# Nanobody substitutions against a STAS/SEC14 domain-containing protein from Maricaulis

Target sequence: MEGVDMRIHGSVLEIRTEGERTHANGSSAANTFESFLLAMDPPGVLFDIRGAHYVFSDLEWQERARSLARMCQGRLMTVVDREDQSEQTRAVLDIHTERGGRGRAFRSRAKALEWMRDMLAQA

Starting nanobody, numbered sequentially along the chain: DVQLVESGGGLVQAGGSLGLSCAASGTLSMVLRTGWYRQAPGKQREMVATSNVFGKTTYADSAKGRFTISRDNAKNTVYLQMNSLKPEDTAVYYCNYLLRAPGFTRKDYWGQGTQVTVSS

All structures and binding effects described here were predicted by computation, not measured in a laboratory.

## Isoleucine in place of Phe54

Isoleucine in place of Phe54, in the nanobody's CDR2, was predicted to impair binding. The substitution traded an aromatic ring for a smaller, branched side chain. Neither the starting design nor the mutant could be placed reliably on the target, so no contacts could explain the difference.

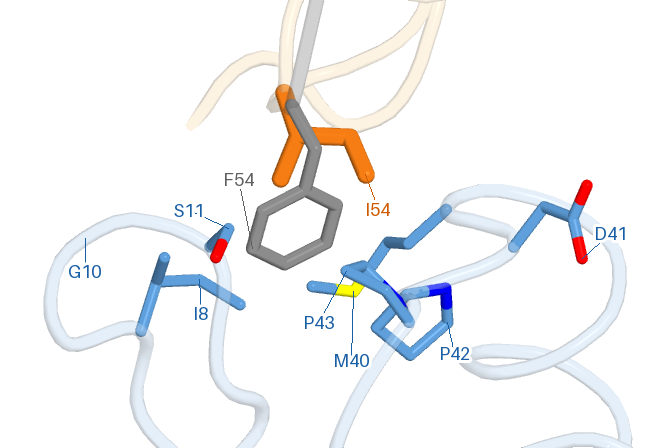
Isoleucine (orange) in place of Phe54 (gray), with target residues in blue, including Ile8, Met40 and Pro42. Dashes in these pictures mark polar contacts in a single prediction; the text goes by what most predictions agree on, which may be fewer bonds.

## Leucine in place of Phe104

The mutant with leucine in place of Phe104, in CDR3, was predicted to bind better. Where the starting design had no dependable binding position, this one settled with Leu104 against the target's N-terminal Met1 and strand residue Val4. A smaller hydrophobic side chain may have fitted these greasy neighbors more easily than a rigid ring. The mutant became the parent sequence.

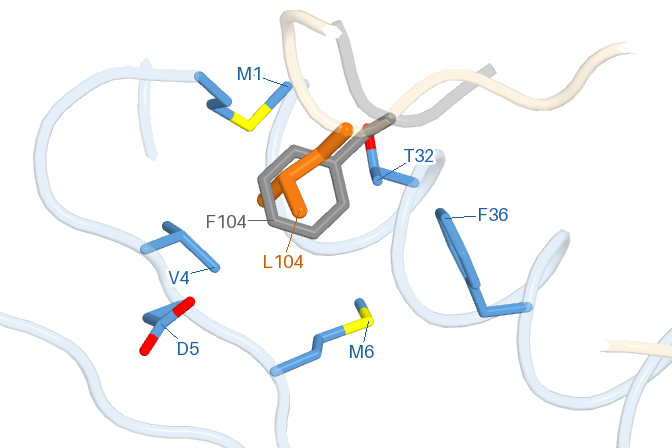
Leucine in place of Phe104, with target residues including Met1, Val4 and Phe36.

## Tyrosine in place of Phe54

With tyrosine in place of Phe54, the nanobody was predicted to bind far worse. In the parent sequence, the ring lay among the target's Ile8, Ser11, Met40, Pro42 and Pro43, while the mutant's placement was uncertain. Tyrosine adds only a hydroxyl, which may have been costly to accommodate in this mostly nonpolar patch. Phe54 stayed.

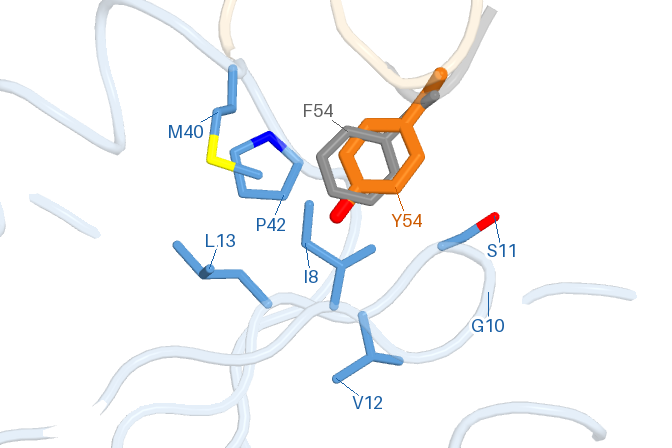
Tyrosine in place of Phe54, with target residues including Ile8, Ser11, Met40 and Pro42.

## Tryptophan in place of Arg33

In CDR1, tryptophan in place of Arg33 was predicted to impair binding, and it was dropped. The arginine had only grazed the target's helical Ala39, and the mutant gave no trustworthy complex. So faint a contact did not explain the cost of trading a flexible, charged side chain for a bulky ring.

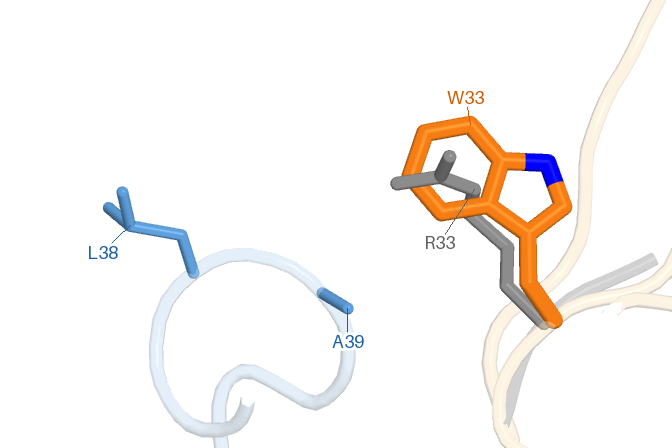
Tryptophan in place of Arg33, with the target's Leu38 and Ala39.

## Methionine in place of Gly103

Methionine in place of Gly103, in CDR3, was also predicted to impair binding. The glycine had brushed the target's Met1, and the mutant could not be positioned with confidence. Glycine permits backbone angles that other residues resist, so the loop may have needed it to present the neighboring Leu104. It was retained.

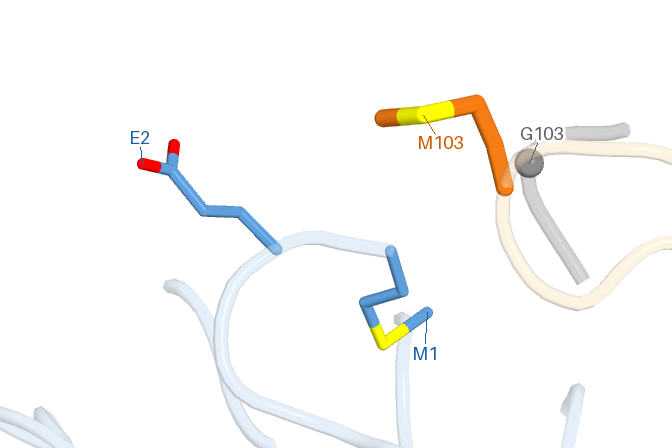
Methionine in place of Gly103, with the target's Met1 and Glu2.

## Glycine in place of Thr105

The mutant carrying glycine in place of Thr105 was predicted to bind worse and was set aside. This CDR3 threonine had made only marginal contact with the target's Phe36, and the mutant's binding position was unresolved. Removing a branched side chain may have loosened the loop, though the contacts did not establish a cause.

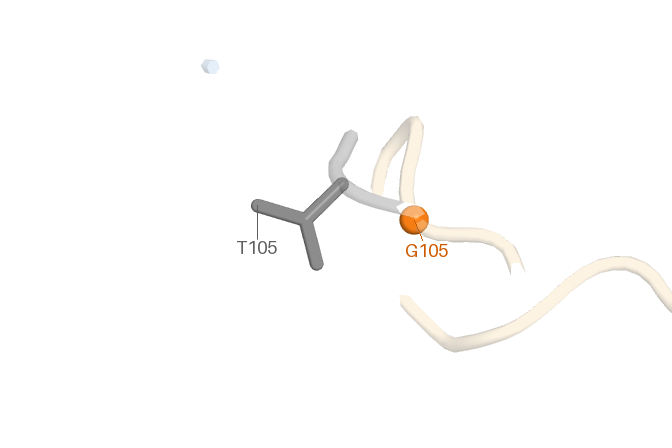
Glycine in place of Thr105, with no target residue near enough to be drawn.

## Glutamate in place of Leu32

Glutamate in place of Leu32, in CDR1, was predicted to impair binding severely. The leucine had rested on Phe36 and Met40, hydrophobic residues a turn apart on a target helix, whereas the mutant had no reliable placement. A carboxylate there would probably have had to shed water without finding a polar partner. Leu32 was kept.

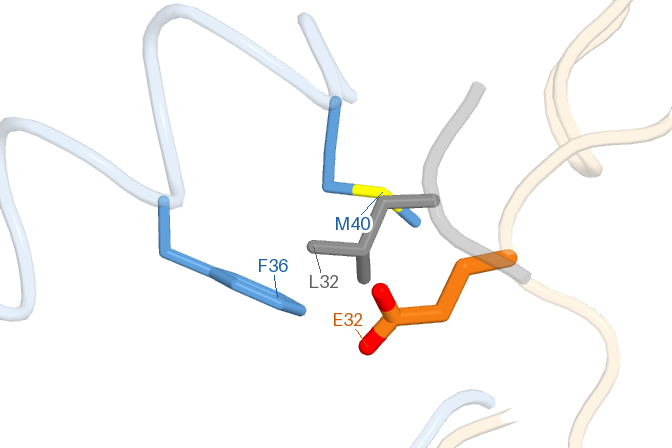
Glutamate in place of Leu32, with the target's Phe36 and Met40.

## Methionine in place of Arg33

With methionine in place of Arg33, the nanobody was predicted to bind worse, so the parent sequence stood. The arginine's light touch on the target's Ala39 gave way to an uncertain complex. Methionine is slender and flexible, so the ring's bulk was unlikely to be the whole explanation for the earlier tryptophan result.

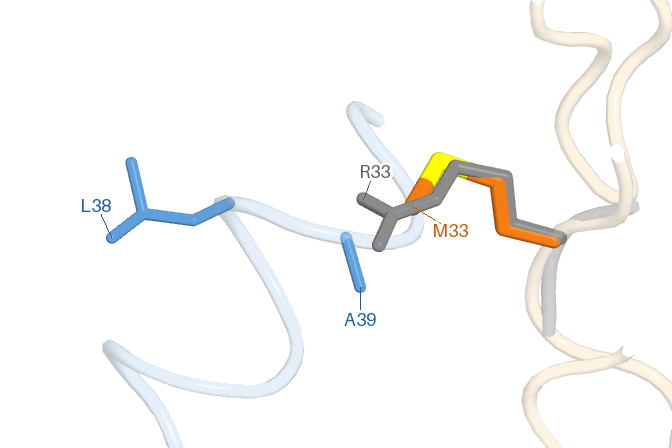
Methionine in place of Arg33, with the target's Leu38 and Ala39.

## Lysine in place of Leu104

The mutant with lysine in place of Leu104 was predicted to bind far worse. Leucine had nestled against the target's Met1 and Val4, but with lysine the nanobody no longer had a credible position. The charged tip probably suited this nonpolar surface poorly, and leucine remained.

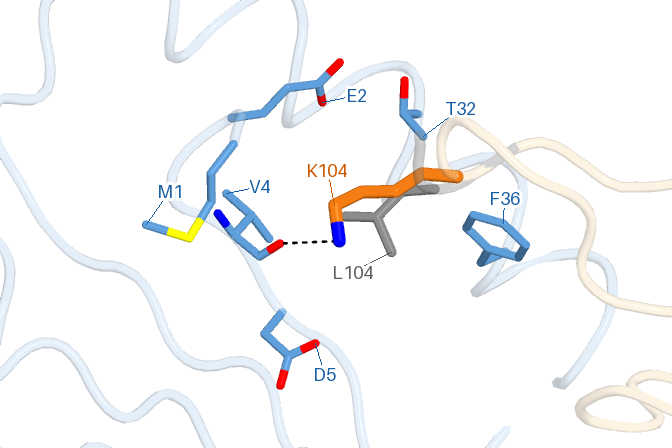
Lysine in place of Leu104, with target residues including Met1, Val4 and Asp5.

## Glutamine in place of Arg33

Glutamine in place of Arg33 was predicted to impair binding and was not carried forward. Again, a glancing contact with the target's Ala39 was replaced by a doubtful placement. Aromatic, aliphatic and neutral polar replacements had now all fallen short. Arginine's charge or reach may have mattered, although its contacts did not show how.

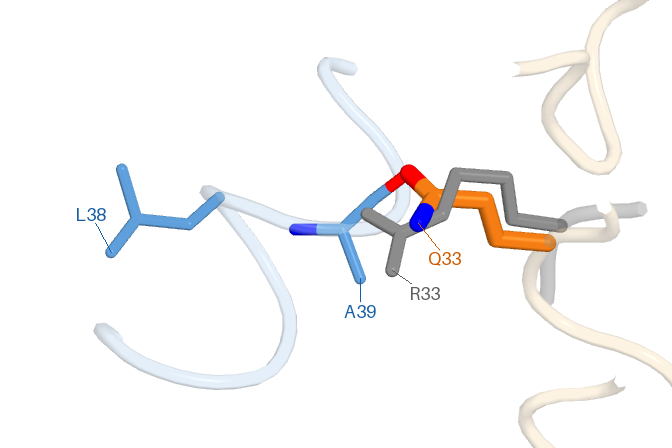
Glutamine in place of Arg33, with the target's Leu38 and Ala39.

## Glutamine in place of Arg106

In CDR3, glutamine in place of Arg106 was predicted to improve binding greatly. The arginine had leaned on Ser35 and Phe36 of the target helix. Glutamine stayed against Phe36 and formed hydrogen bonds to both the backbone and the side chain of Ser35. Its shorter, neutral side chain, whose amide can donate and accept hydrogen bonds, apparently matched the serine better. This mutant became the parent sequence.

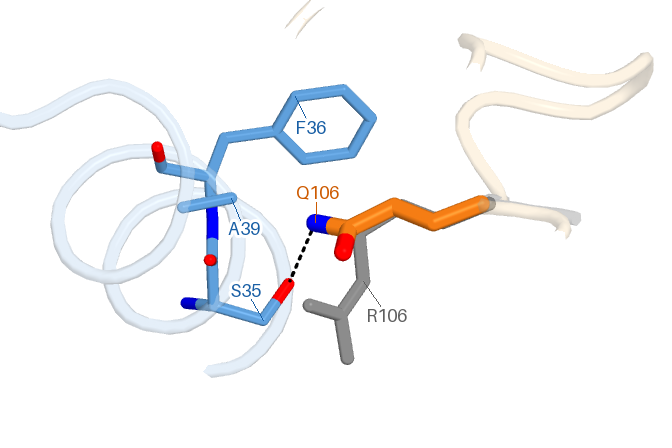
Glutamine in place of Arg106, with the target's Ser35, Phe36 and Ala39.

## Valine in place of Leu104

Valine in place of Leu104 was predicted to impair binding. In the parent sequence, leucine touched the target's Met1, Val4 and Thr32. Valine kept Met1 and Thr32, lost Val4 and picked up Met6 and Phe36, while the nanobody's Gly103 gained a backbone-to-backbone hydrogen bond with Met1.

The new contacts did not translate into a better prediction. Perhaps leucine filled the space best, with valine too short and the original phenylalanine too bulky. Leu104 stayed.

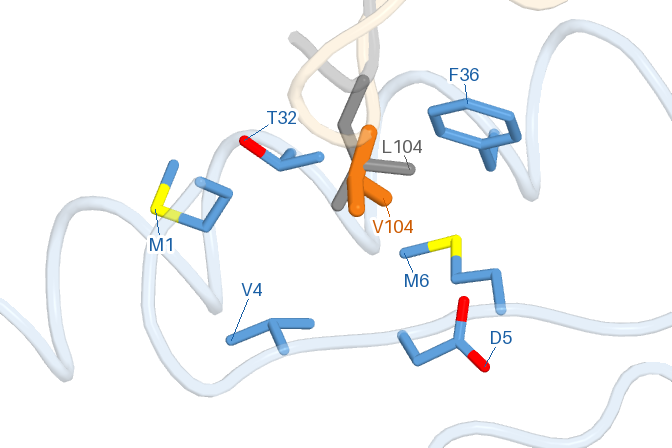
Valine in place of Leu104, with target residues including Met1, Val4, Met6, Thr32 and Phe36.

## Isoleucine in place of Val53

The mutant with isoleucine in place of Val53, in CDR2, was predicted to bind about as well as the parent sequence. Both side chains lay against the target's Ile8, on a strand, and Met40, on the helix. The extra carbon seemed to fit without reaching anything new, and valine was retained.

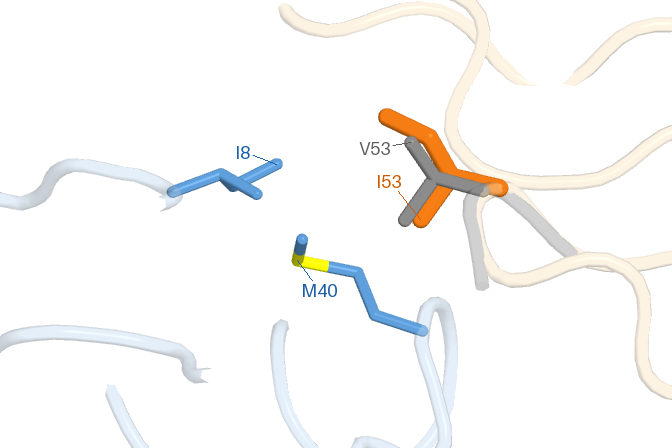
Isoleucine in place of Val53, with the target's Ile8 and Met40.

## Threonine in place of Asn52

With threonine in place of Asn52, also in CDR2, the nanobody was predicted to bind far better. Both residues pressed against the target's Met40 and hydrogen-bonded to its backbone, so the local contacts did not explain the gain. Nearby, however, the nanobody's Phe54 now reached the target's strand residue Leu13. The compact, branched threonine may have shaped the loop so that the ring sat deeper. This mutant became the parent sequence.

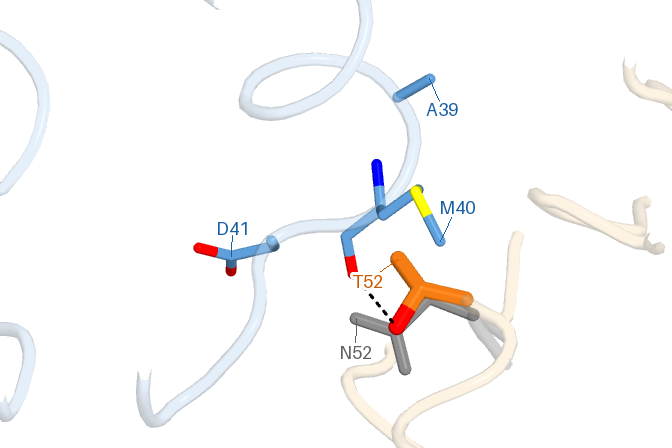
Threonine in place of Asn52, with the target's Ala39, Met40 and Asp41.

## Leucine in place of Phe54

Leucine in place of Phe54 was predicted to impair binding. The ring had spanned the target's Ile8, Ser11, Val12, Leu13, Met40, Pro42 and Pro43, whereas leucine reached only Ser11 and Pro42. The nanobody's Val53 also lost the target's Ile8, and its Leu104 lost Met1.

Elsewhere, the nanobody's Arg33 gained a hydrogen bond to the backbone of the target's Leu38, and its Leu98 met Ala39, but these apparently did not compensate. Together with the isoleucine result, this suggested that a smaller aliphatic side chain could not fill the pocket. Phe54 was kept.

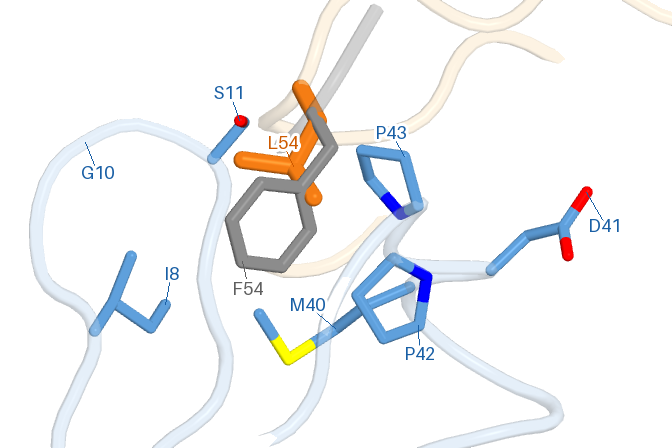
Leucine in place of Phe54, with target residues including Ile8, Ser11, Met40 and Pro42.

## Tyrosine in place of Phe54, alongside Thr52 and Gln106

On the updated parent sequence, tyrosine in place of Phe54 was predicted to impair binding, though less sharply than before. This time the complex was well defined, and tyrosine preserved the ring's contacts except the one with the target's Leu13. The hydroxyl may have kept the ring from settling fully into the hydrophobic pocket. Phenylalanine again remained.

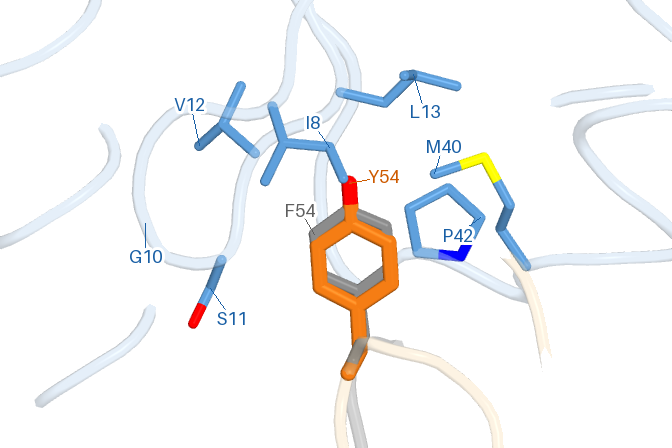
Tyrosine in place of Phe54, with target residues including Ile8, Val12, Leu13 and Met40.

## Serine in place of Arg100

Serine in place of Arg100, in CDR3, was predicted to leave binding essentially unchanged. Serine still touched the target's Phe36 but lacked the arginine's hydrogen bond to the backbone of Met6. Meanwhile, the nanobody's Met30 gained contact with the target's Phe36 and Met40, and its Leu104 with Thr32. Either this packing offset the lost bond, or the bond had contributed little. Arg100 was retained.

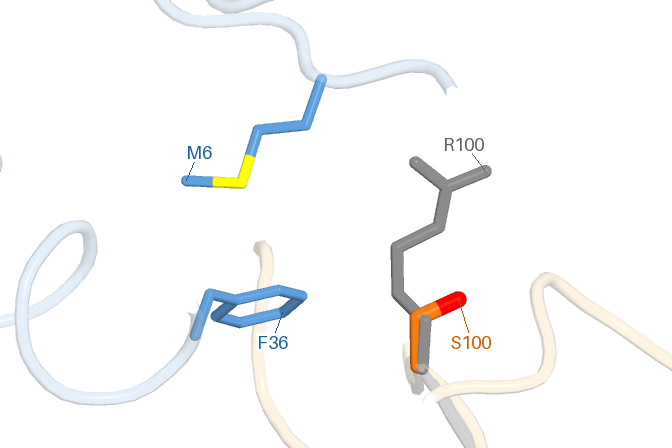
Serine in place of Arg100, with the target's Met6 and Phe36.

## The resulting design

The best design carried threonine in place of Asn52, leucine in place of Phe104 and glutamine in place of Arg106. It was predicted to bind far better than the starting nanobody, with a confidently modelled interface.

Final sequence: DVQLVESGGGLVQAGGSLGLSCAASGTLSMVLRTGWYRQAPGKQREMVATSTVFGKTTYADSAKGRFTISRDNAKNTVYLQMNSLKPEDTAVYYCNYLLRAPGLTQKDYWGQGTQVTVSS

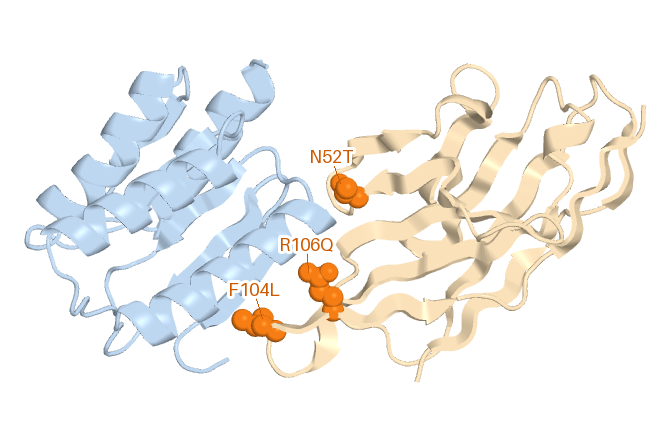
The whole final complex, with the target in pale blue, the nanobody in pale orange and the side chains that differ from the start as orange spheres.

## What this target wants from a binder

The predictions favored hydrophobic coverage of the target's N-terminal strands and the helix face bearing Phe36 and Met40. On the nanobody, that meant phenylalanine at 54 for the pocket around the target's Ile8, Leu13, Met40 and Pro42, leucine at 32 against the helix, and leucine at 104 against the target's Met1 and Val4. Either valine or isoleucine served at 53.

Among polar residues, the predictions favored compact, neutral hydrogen bonders: threonine at 52 for the target's Met40 backbone and glutamine at 106 for its Ser35. Position 100 tolerated arginine or serine. The nanobody's Met30 lay against the target's Arg7 and Ile8, and its Lys56 against Asp41, but neither was varied.

The predictions disfavored glutamate at 32 and lysine at 104, both charges on greasy surfaces, as well as a hydroxylated ring or smaller aliphatic residue at 54, and valine or phenylalanine at 104. They also favored leaving the nanobody's Arg33, Gly103 and Thr105 alone: although these made little contact with the target, every replacement tried was predicted to bind worse.